The target is the aminoacrylate peracid reductase RutC.

Target sequence: MNQPTHTRIRMFNTKDTYPNQALDNDLCQAVRAGNTVYVRGQVGTDFDGNLVGLGDPQAQAQQAMKNIKQLLEEAGSDLSHIVKTTTYIIDPRYREPVYQEVGKWLKGVFPISTGLVVSALGQPQWLMEIDVIAVIPDNWKPAQV

Starting minibinder, 64 residues: MLTLEELYDAVYDSYIADGFSEEEAELLANRYVAQGEYFYVELGDEEAYEEVIKNFRKYGIINV

Structure prediction before any mutation:
């Protein structure tokens, strides 16, 4: 009864991340609930707030996958545990560069995948976004760093 | 360097040439102009804007 049900990873408030917007939301980059990890949608922005890949969907997808890898490791998980991806692109012409990049990171992982072309993302410079769900196998231990 | 109006026209024409409707081409052209406005107007960063335009050409978003 007194064990927490989930762990929040990289907590932040939108007033600090988006100071030019009238927002005040308490969020985090990832949540681990038991052996399931939910990762907030990642864009081409690194954890210092720098956009990587100006006008470049492949470079933004690469940065998004770097973020996901780091967040999963902080949750005690691994890229190989990803069971589902949801990918958002703003242009059907971006499907190949984004899927090809994500596919390099997830070779042999076989997640289920939902892909959408959307009218816009939360900022005009964001060309793609991806969220994932991972499930950690019982008794799995991270590799020694 | 393309102006934002030239960017709009270049994107619009690219999508029309690919068989998109006028309504779809207008929506997509406005979306790419918003990216240009962010770098060129909000940030005032001409080098970032030129890099964005270069990558729009690379990915076939514009052809000029």
């Amino acid at each position: 009864m007194n064990q927490p049900t989930h762990t929040r990873i990289r907590m932040f408030n939108t007033k600090d991340t988006y100071p030019n917007q009238a927002l005040d939301n308490d969020l985090c980059q990832a949540v681990r609930a038991g052996n399931t990890v939910y990762v907030r949608g990642q864009v081409g922005t690194d954890f210092d707030g720098n956009l990587v890949g100006l006008g470049d969907p492949q470079a933004q997808a690469q940065q998004a996958m770097k973020n996901i890898k780091q967040l999963l490791e902080e949750a005690g998980s691994d890229l190989s545990h990803i069971v589902k991806t949801t990918t958002y692109i703003i242009d059907p012409r971006y499907r190949e560069p984004v899927y090809q990049e994500v596919g390099k990171w997830l070779k042999g992982v076989f997640p289920i995948s939902t892909g959408l072309v959307v009218s816009a993302l939360g900022q005009p410079q964001w060309l793609m976004e991806i969220d994932v769900i991972a499930v950690i196998p019982d008794n799995w231990k991270p590799a020694q760093v | 360097m393309l102006t934002l109006e030239e960017l709009y026209d270049a994107v619009y024409d690219s999508y029309i040439a690919d068989g998109f409707s006028e309504e779809e081409a207008e929506l997509l052209a406005n979306r790419y102009v918003a990216q240009g406005e962010y770098f060129y107007v909000e940030l005032g960063d001409e080098e970032a804007y030129e890099e964005v335009i270069k990558n729009f050409r690379k990915y076939g978003i514009i052809n000029v």

All structures and binding outcomes here come from computer predictions, and none has been measured.

## Round 1: E51D and I61L

With E51D and I61L in the binder, the modelled interaction gets much weaker than that of the reference, meaning the best design so far, here the starting one. Binder E51 only grazes target L54, while I61, in the binder's final loop, rests against target R93 and Y94. Both mutations are conservative, yet the variant cannot be placed reliably on the target, and either could be responsible.

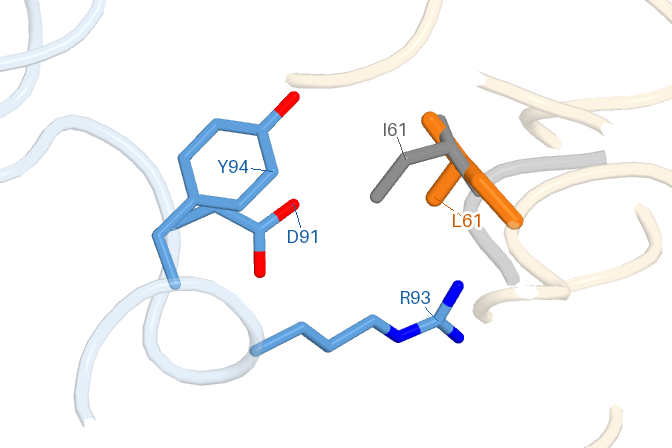
I61L near target D91, R93 and Y94, with the variant laid onto the earlier design's pose, the old side chain gray, the new one orange and target residues blue. Dashes in these pictures mark polar contacts in a single prediction; the discussion ignores those that don't recur across predictions.

## Round 2: N55S and F56M

Pairing N55S with F56M gives a design that underperforms in silico. In the binder's third helix, N55 hydrogen bonds to the backbone of target L54 and lies against G55 and D56, whereas F56 just brushes target G55 and Y94. Serine may be too short to replace asparagine, but the variant's pose is uncertain and the two effects cannot be separated.

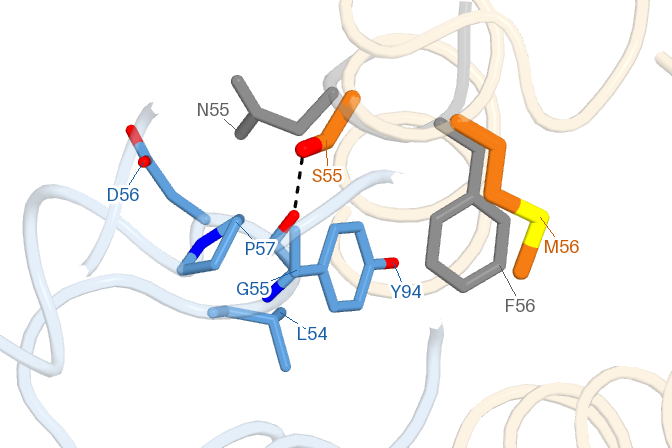
N55S and F56M beside target L54, G55, D56, P57 and Y94.

## Round 3: Q35Y and Y59A

Q35Y and Y59A together make the modelled interaction far weaker. Q35, in the binder's second helix, touches target P124. Binder Y59 hydrogen bonds to target D56 and nestles among D56, P57, Y94 and P97. Alanine has neither the ring nor the hydroxyl for that job, making it a plausible culprit, although no dependable pose emerges and Q35Y may contribute.

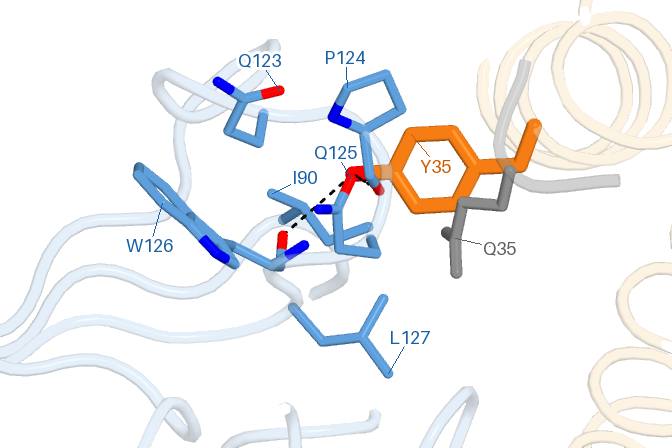
Q35Y with target I90 and the stretch from Q123 to L127.

## Round 4: Y32H and F39Y

The variant carrying Y32H and F39Y, both in the second helix, outperforms the reference in silico by a wide margin. Binder Y32 hydrogen bonds to target D91 and Y94. Histidine keeps the D91 bond and still leans on both residues, but gives up the bond to Y94. Binder Y39 covers target L54 and Q125, as phenylalanine does.

Elsewhere, binder F20 gains contact with target P92, and binder Y15 stops pressing against target D91. The smaller histidine may let the surfaces fit better, but these modest changes do not clearly explain so large a gain. Both mutations carry forward into the new reference.

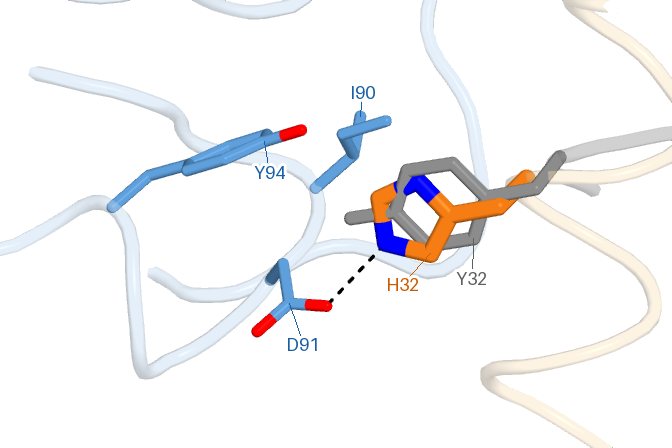
Y32H next to target I90, D91 and Y94.

## Round 5: Y38R and K58R

Introducing Y38R and K58R leaves the modelled interaction much weaker. Binder Y38, in the second helix, lies across target P124 and Q125. Arginine keeps the Q125 contact and adds a hydrogen bond there, but loses P124. In the third helix, R58 forms a salt bridge with target D56, which lysine scarcely reaches.

The new polar contacts look attractive, but such bonds compete with water. They may be poor compensation for losing an aromatic ring against a proline.

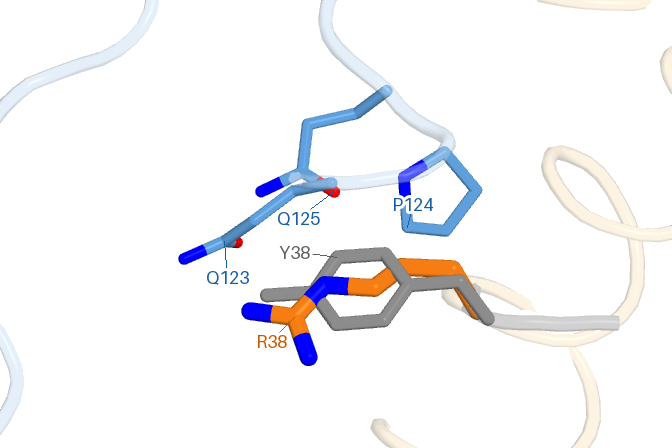
Y38R alongside target Q123, P124 and Q125.

## Round 6: R31Y and Q35L

R31Y with Q35L underperforms heavily in silico. From the second helix, binder R31 hydrogen bonds to the backbone of target I90, V118 and S119. Tyrosine instead bonds to the backbone of target P124 and W126 and sits against I90, A120 and P124. Binder position 35, which touches target L127 in the current reference, moves to Q125 as leucine.

Binder H32 also swaps its hydrogen bond from target D91 to Y94, and binder V52 loses target G55. The pair may fit its own site at its neighbors' expense.

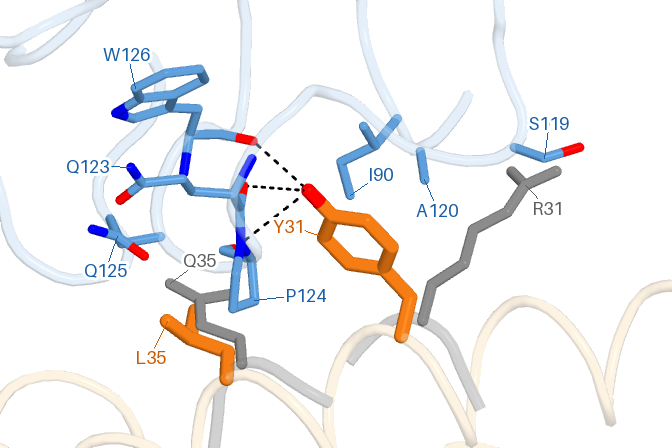
R31Y and Q35L among target I90, S119, A120 and Q123 to W126.

## Round 7: E51D

E51D, now on its own, makes the modelled interaction far weaker. In this reference, binder E51 lies against target L54, and the shorter aspartate hardly reaches it. The charge is unchanged, so the cost may come from lost reach or from aspartate's poorer fit in a helix. This mutation could also account for round 1, leaving the effect of I61L unknown.

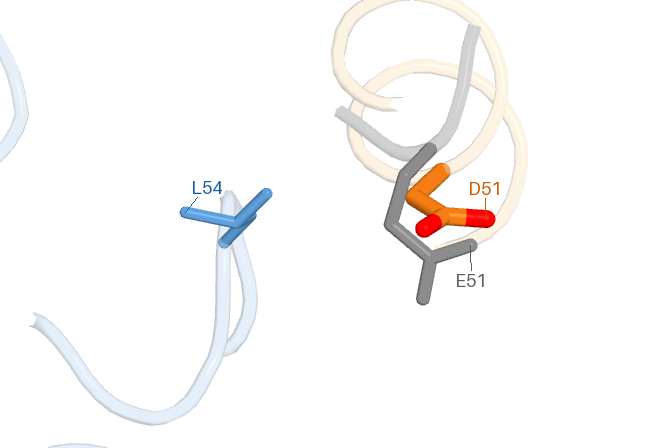
E51D beside target L54.

## Round 8: R31I

With R31I, the modelled interaction is essentially unchanged. Isoleucine cannot make arginine's hydrogen bonds to the backbone of target I90, V118 and S119, and simply rests against I90 and S119. Nonpolar contact appears to be a fair exchange here, which suggests that those bonds are dispensable. The reference keeps R31.

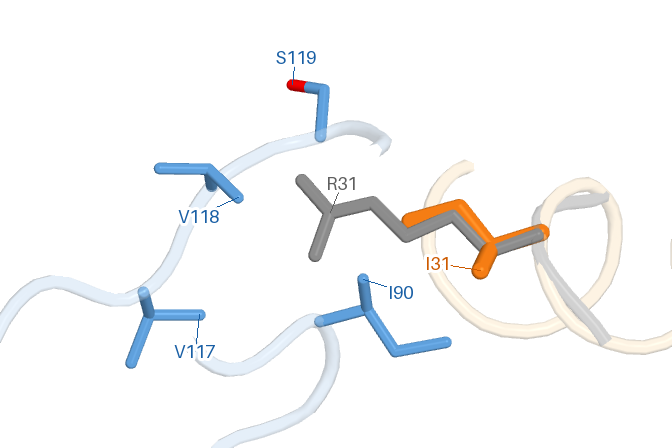
R31I facing target I90, V117, V118 and S119.

## Round 9: N55P

The single mutation N55P underperforms by a large margin in silico. Proline has no side-chain amide to replace binder N55's bond to the backbone of target L54, and it tends to disrupt a helix. Either could matter, but the predicted placement is too uncertain to show which.

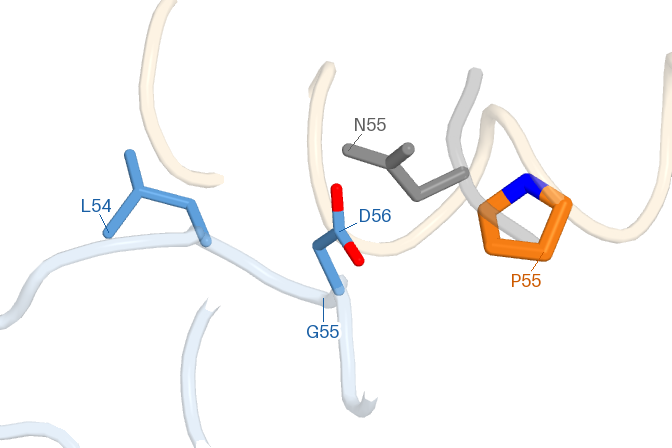
N55P near target L54, G55 and D56, with the variant laid onto the earlier design's pose.

## Round 10: S14E and Q35I

When S14E joins Q35I, the modelled interaction gets weaker. S14, in the binder's first helix, hydrogen bonds to target R93 through both backbone and side chain. Glutamate might be expected to form a salt bridge, yet it makes only glancing contact with R93. Binder I35 likewise just skims target I90, P124 and L127, and binder H32 trades its close fit against target Y94 for a hydrogen bond. Both mutated sites loosen, so both may contribute.

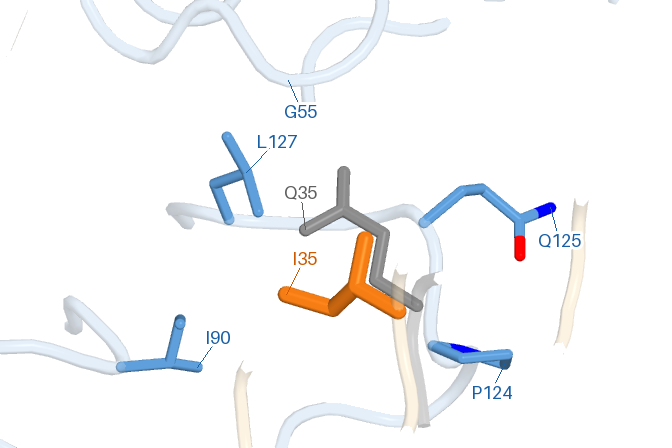
Q35I with target G55, I90, P124, Q125 and L127.

## Round 11: N55Y

N55Y leads to a much weaker modelled interaction. The tyrosine still touches target G55 and D56, but the hydrogen bond to the L54 backbone disappears. Binder Y39, V52 and Y59 also lose close contact with target Q125, G55 and D56, respectively, as though the ring props the surfaces apart. Alongside the serine and proline variants, this suggests that asparagine has a particularly suitable size and bonding geometry.

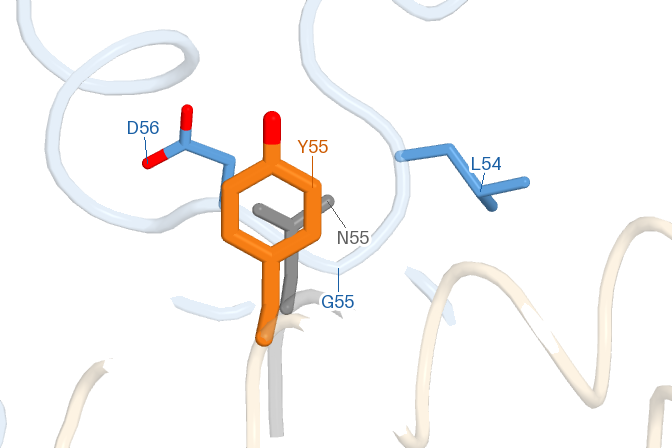
N55Y against target L54, G55 and D56.

## Round 12: F20V and E51Q

The combination of F20V and E51Q strongly underperforms in silico. F20, in the loop after the binder's first helix, lies against target P92, while the smaller valine makes no consistent contact. Binder Q51 largely loses target L54 despite being as long as glutamate. Length alone therefore seems not to explain that contact, although the drop could come from either mutation.

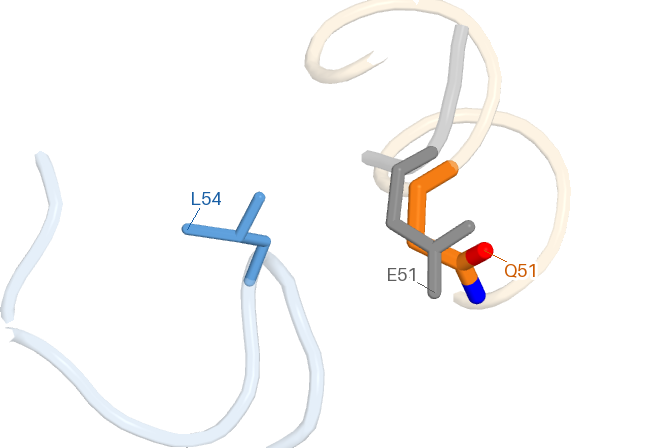
E51Q next to target L54.

## Round 13: S14D and I61R

S14D and I61R make the modelled interaction far weaker. Binder D14 forms a salt bridge with target R93 in place of serine's hydrogen bonds. Binder R61, however, puts a positive charge beside that same arginine, where isoleucine offers a nonpolar surface to R93 and Y94.

The binder settles differently, gaining contacts with target P92, A120 and P124, while its H32 loses target D91 and its R31 loses the bond to target S119. Repulsion is a plausible cause, though neither mutation is tested alone.

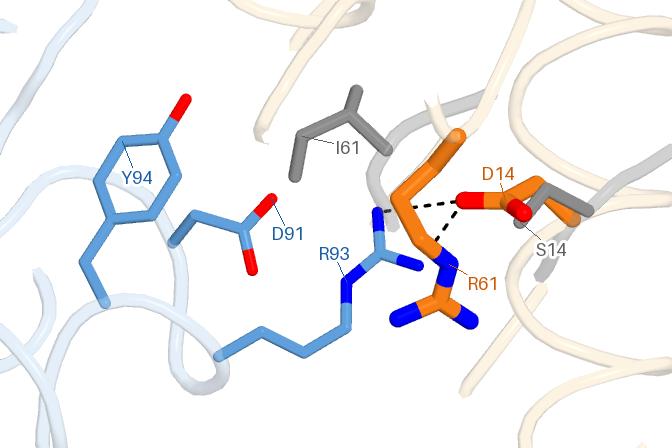
I61R and S14D around target D91, R93 and Y94.

## Round 14: L28Y and G60E

A design with L28Y and G60E underperforms markedly in silico. Binder L28, in the second helix, touches target D91, whereas tyrosine meets P92. In the binder's final loop, G60 hydrogen bonds to target R93 through its backbone, and glutamate has no lasting contact.

The binder repositions, bringing its F20 against target R93 but losing S14's backbone bond to R93 and R31's bonds to target I90 and V118. The larger ring may crowd the interface, or the loop may need glycine's flexibility.

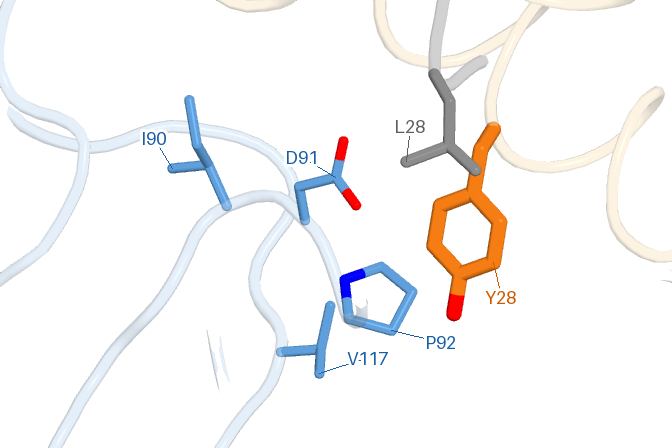
L28Y near target I90, D91, P92 and V117.

## Round 15: Y15Q

Y15Q alone makes the modelled interaction much weaker. From the first helix, binder Y15 hydrogen bonds to target D91 while lying against R93. Glutamine offers a hydrogen bond to R93 instead. Binder S14 also loses its backbone bond to R93, and binder H32 and I61 lose close contact with target D91 and R93, respectively. The tyrosine ring seems to support a whole cluster of contacts that a flexible amide cannot maintain.

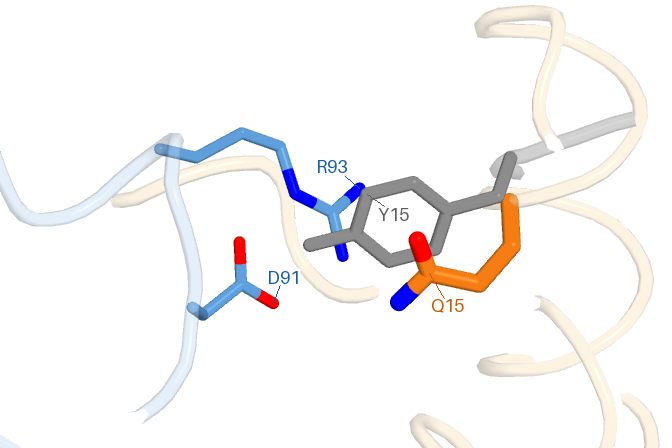
Y15Q with target D91 and R93.

## Round 16: L27H

The L27H variant outperforms the reference in silico. Binder L27, in the second helix, has no regular partner on the target. Histidine rests against target S119 and hydrogen bonds to its backbone, a role suited to a ring with polar nitrogens.

Binder Y15 regains its close fit to target D91, while binder R31 gains target A120 but loses its bonds to I90 and V118. The new attachment seems to outweigh those losses, and L27H becomes part of the reference.

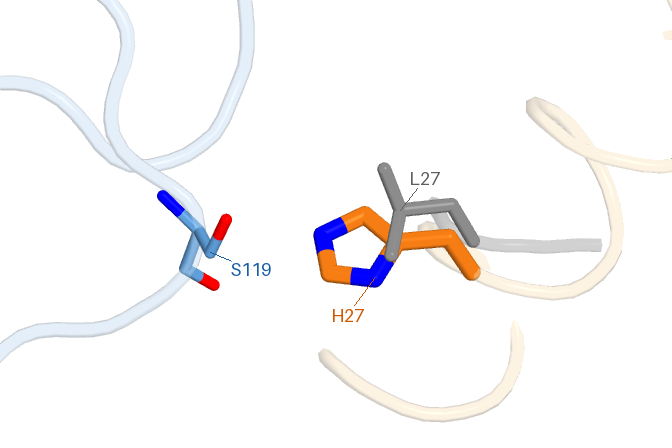
L27H beside target S119.

## Round 17: R31L and Q35E

With R31L and Q35E, the modelled interaction gets stronger. Binder L31 keeps arginine's contacts with target I90 and A120 but drops its hydrogen bond to the S119 backbone, which binder H27 still engages. Binder E35 stays against target P124 without the bond to the target G55 backbone that glutamine makes in this reference. Binder D18 also draws closer to target R93.

Leucine plausibly suits the nonpolar I90 and A120, consistent with round 8, but neither mutation can claim the gain alone. Both are kept.

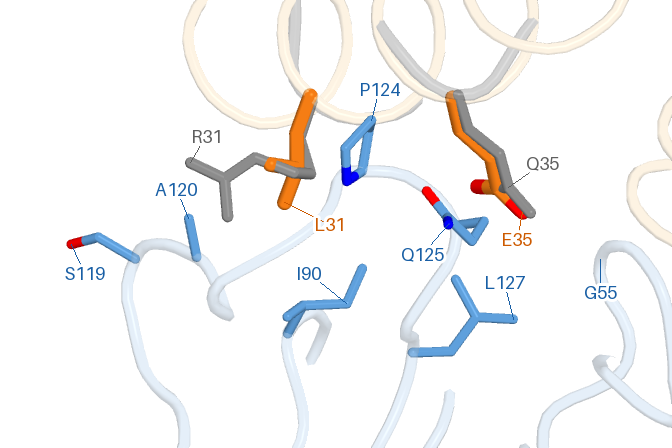
R31L and Q35E among target G55, I90, S119, A120, P124, Q125 and L127.

## What the target wants

The best design overall carries L27H, R31L, Y32H, Q35E and F39Y. It far outperforms the starting design in silico, and its interface is predicted with confidence.

Final sequence: MLTLEELYDAVYDSYIADGFSEEEAEHLANLHVAEGEYYYVELGDEEAYEEVIKNFRKYGIINV

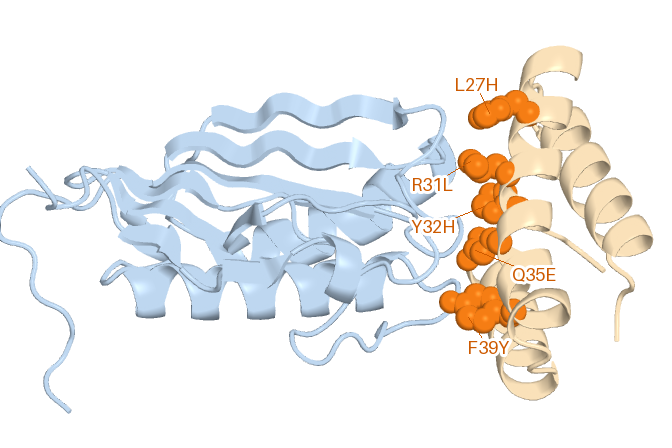
The whole final complex, with the target pale blue, the binder pale orange and the side chains that differ from the start as orange spheres.

Around target D91 to Y94, the predictions favor a tyrosine at binder position 15, bonding to D91 and supporting R93. Binder S14, D18 and G60 supply polar contacts to R93, I61 adds a nonpolar surface, and F20 covers target P92. Binder H32 links target D91 and Y94, though its benefit is seen only together with F39Y.

Along the binder's second helix, the predictions favor histidine at 27 for the target S119 backbone and accept an aliphatic residue at 31 against target I90. The best design has glutamate at 35 and tyrosines at 38 and 39, spanning target P124, Q125 and L54. In the third helix, the predictions favor glutamate at 51 and asparagine at 55 beside target L54, with binder Y59 retained against target D56, P57, Y94 and P97.

The clearest predicted liabilities are aspartate at binder position 51, proline or tyrosine at 55, and glutamine at 15. Paired mutations also argue, less firmly, against positive charge beside target R93, bulky rings at binder positions 28 and 31, and removing the rings at 20, 38 and 59. An added salt bridge or hydrogen bond does not by itself improve predicted binding here, and the predictions tend to favor new contacts that preserve the close fit around them.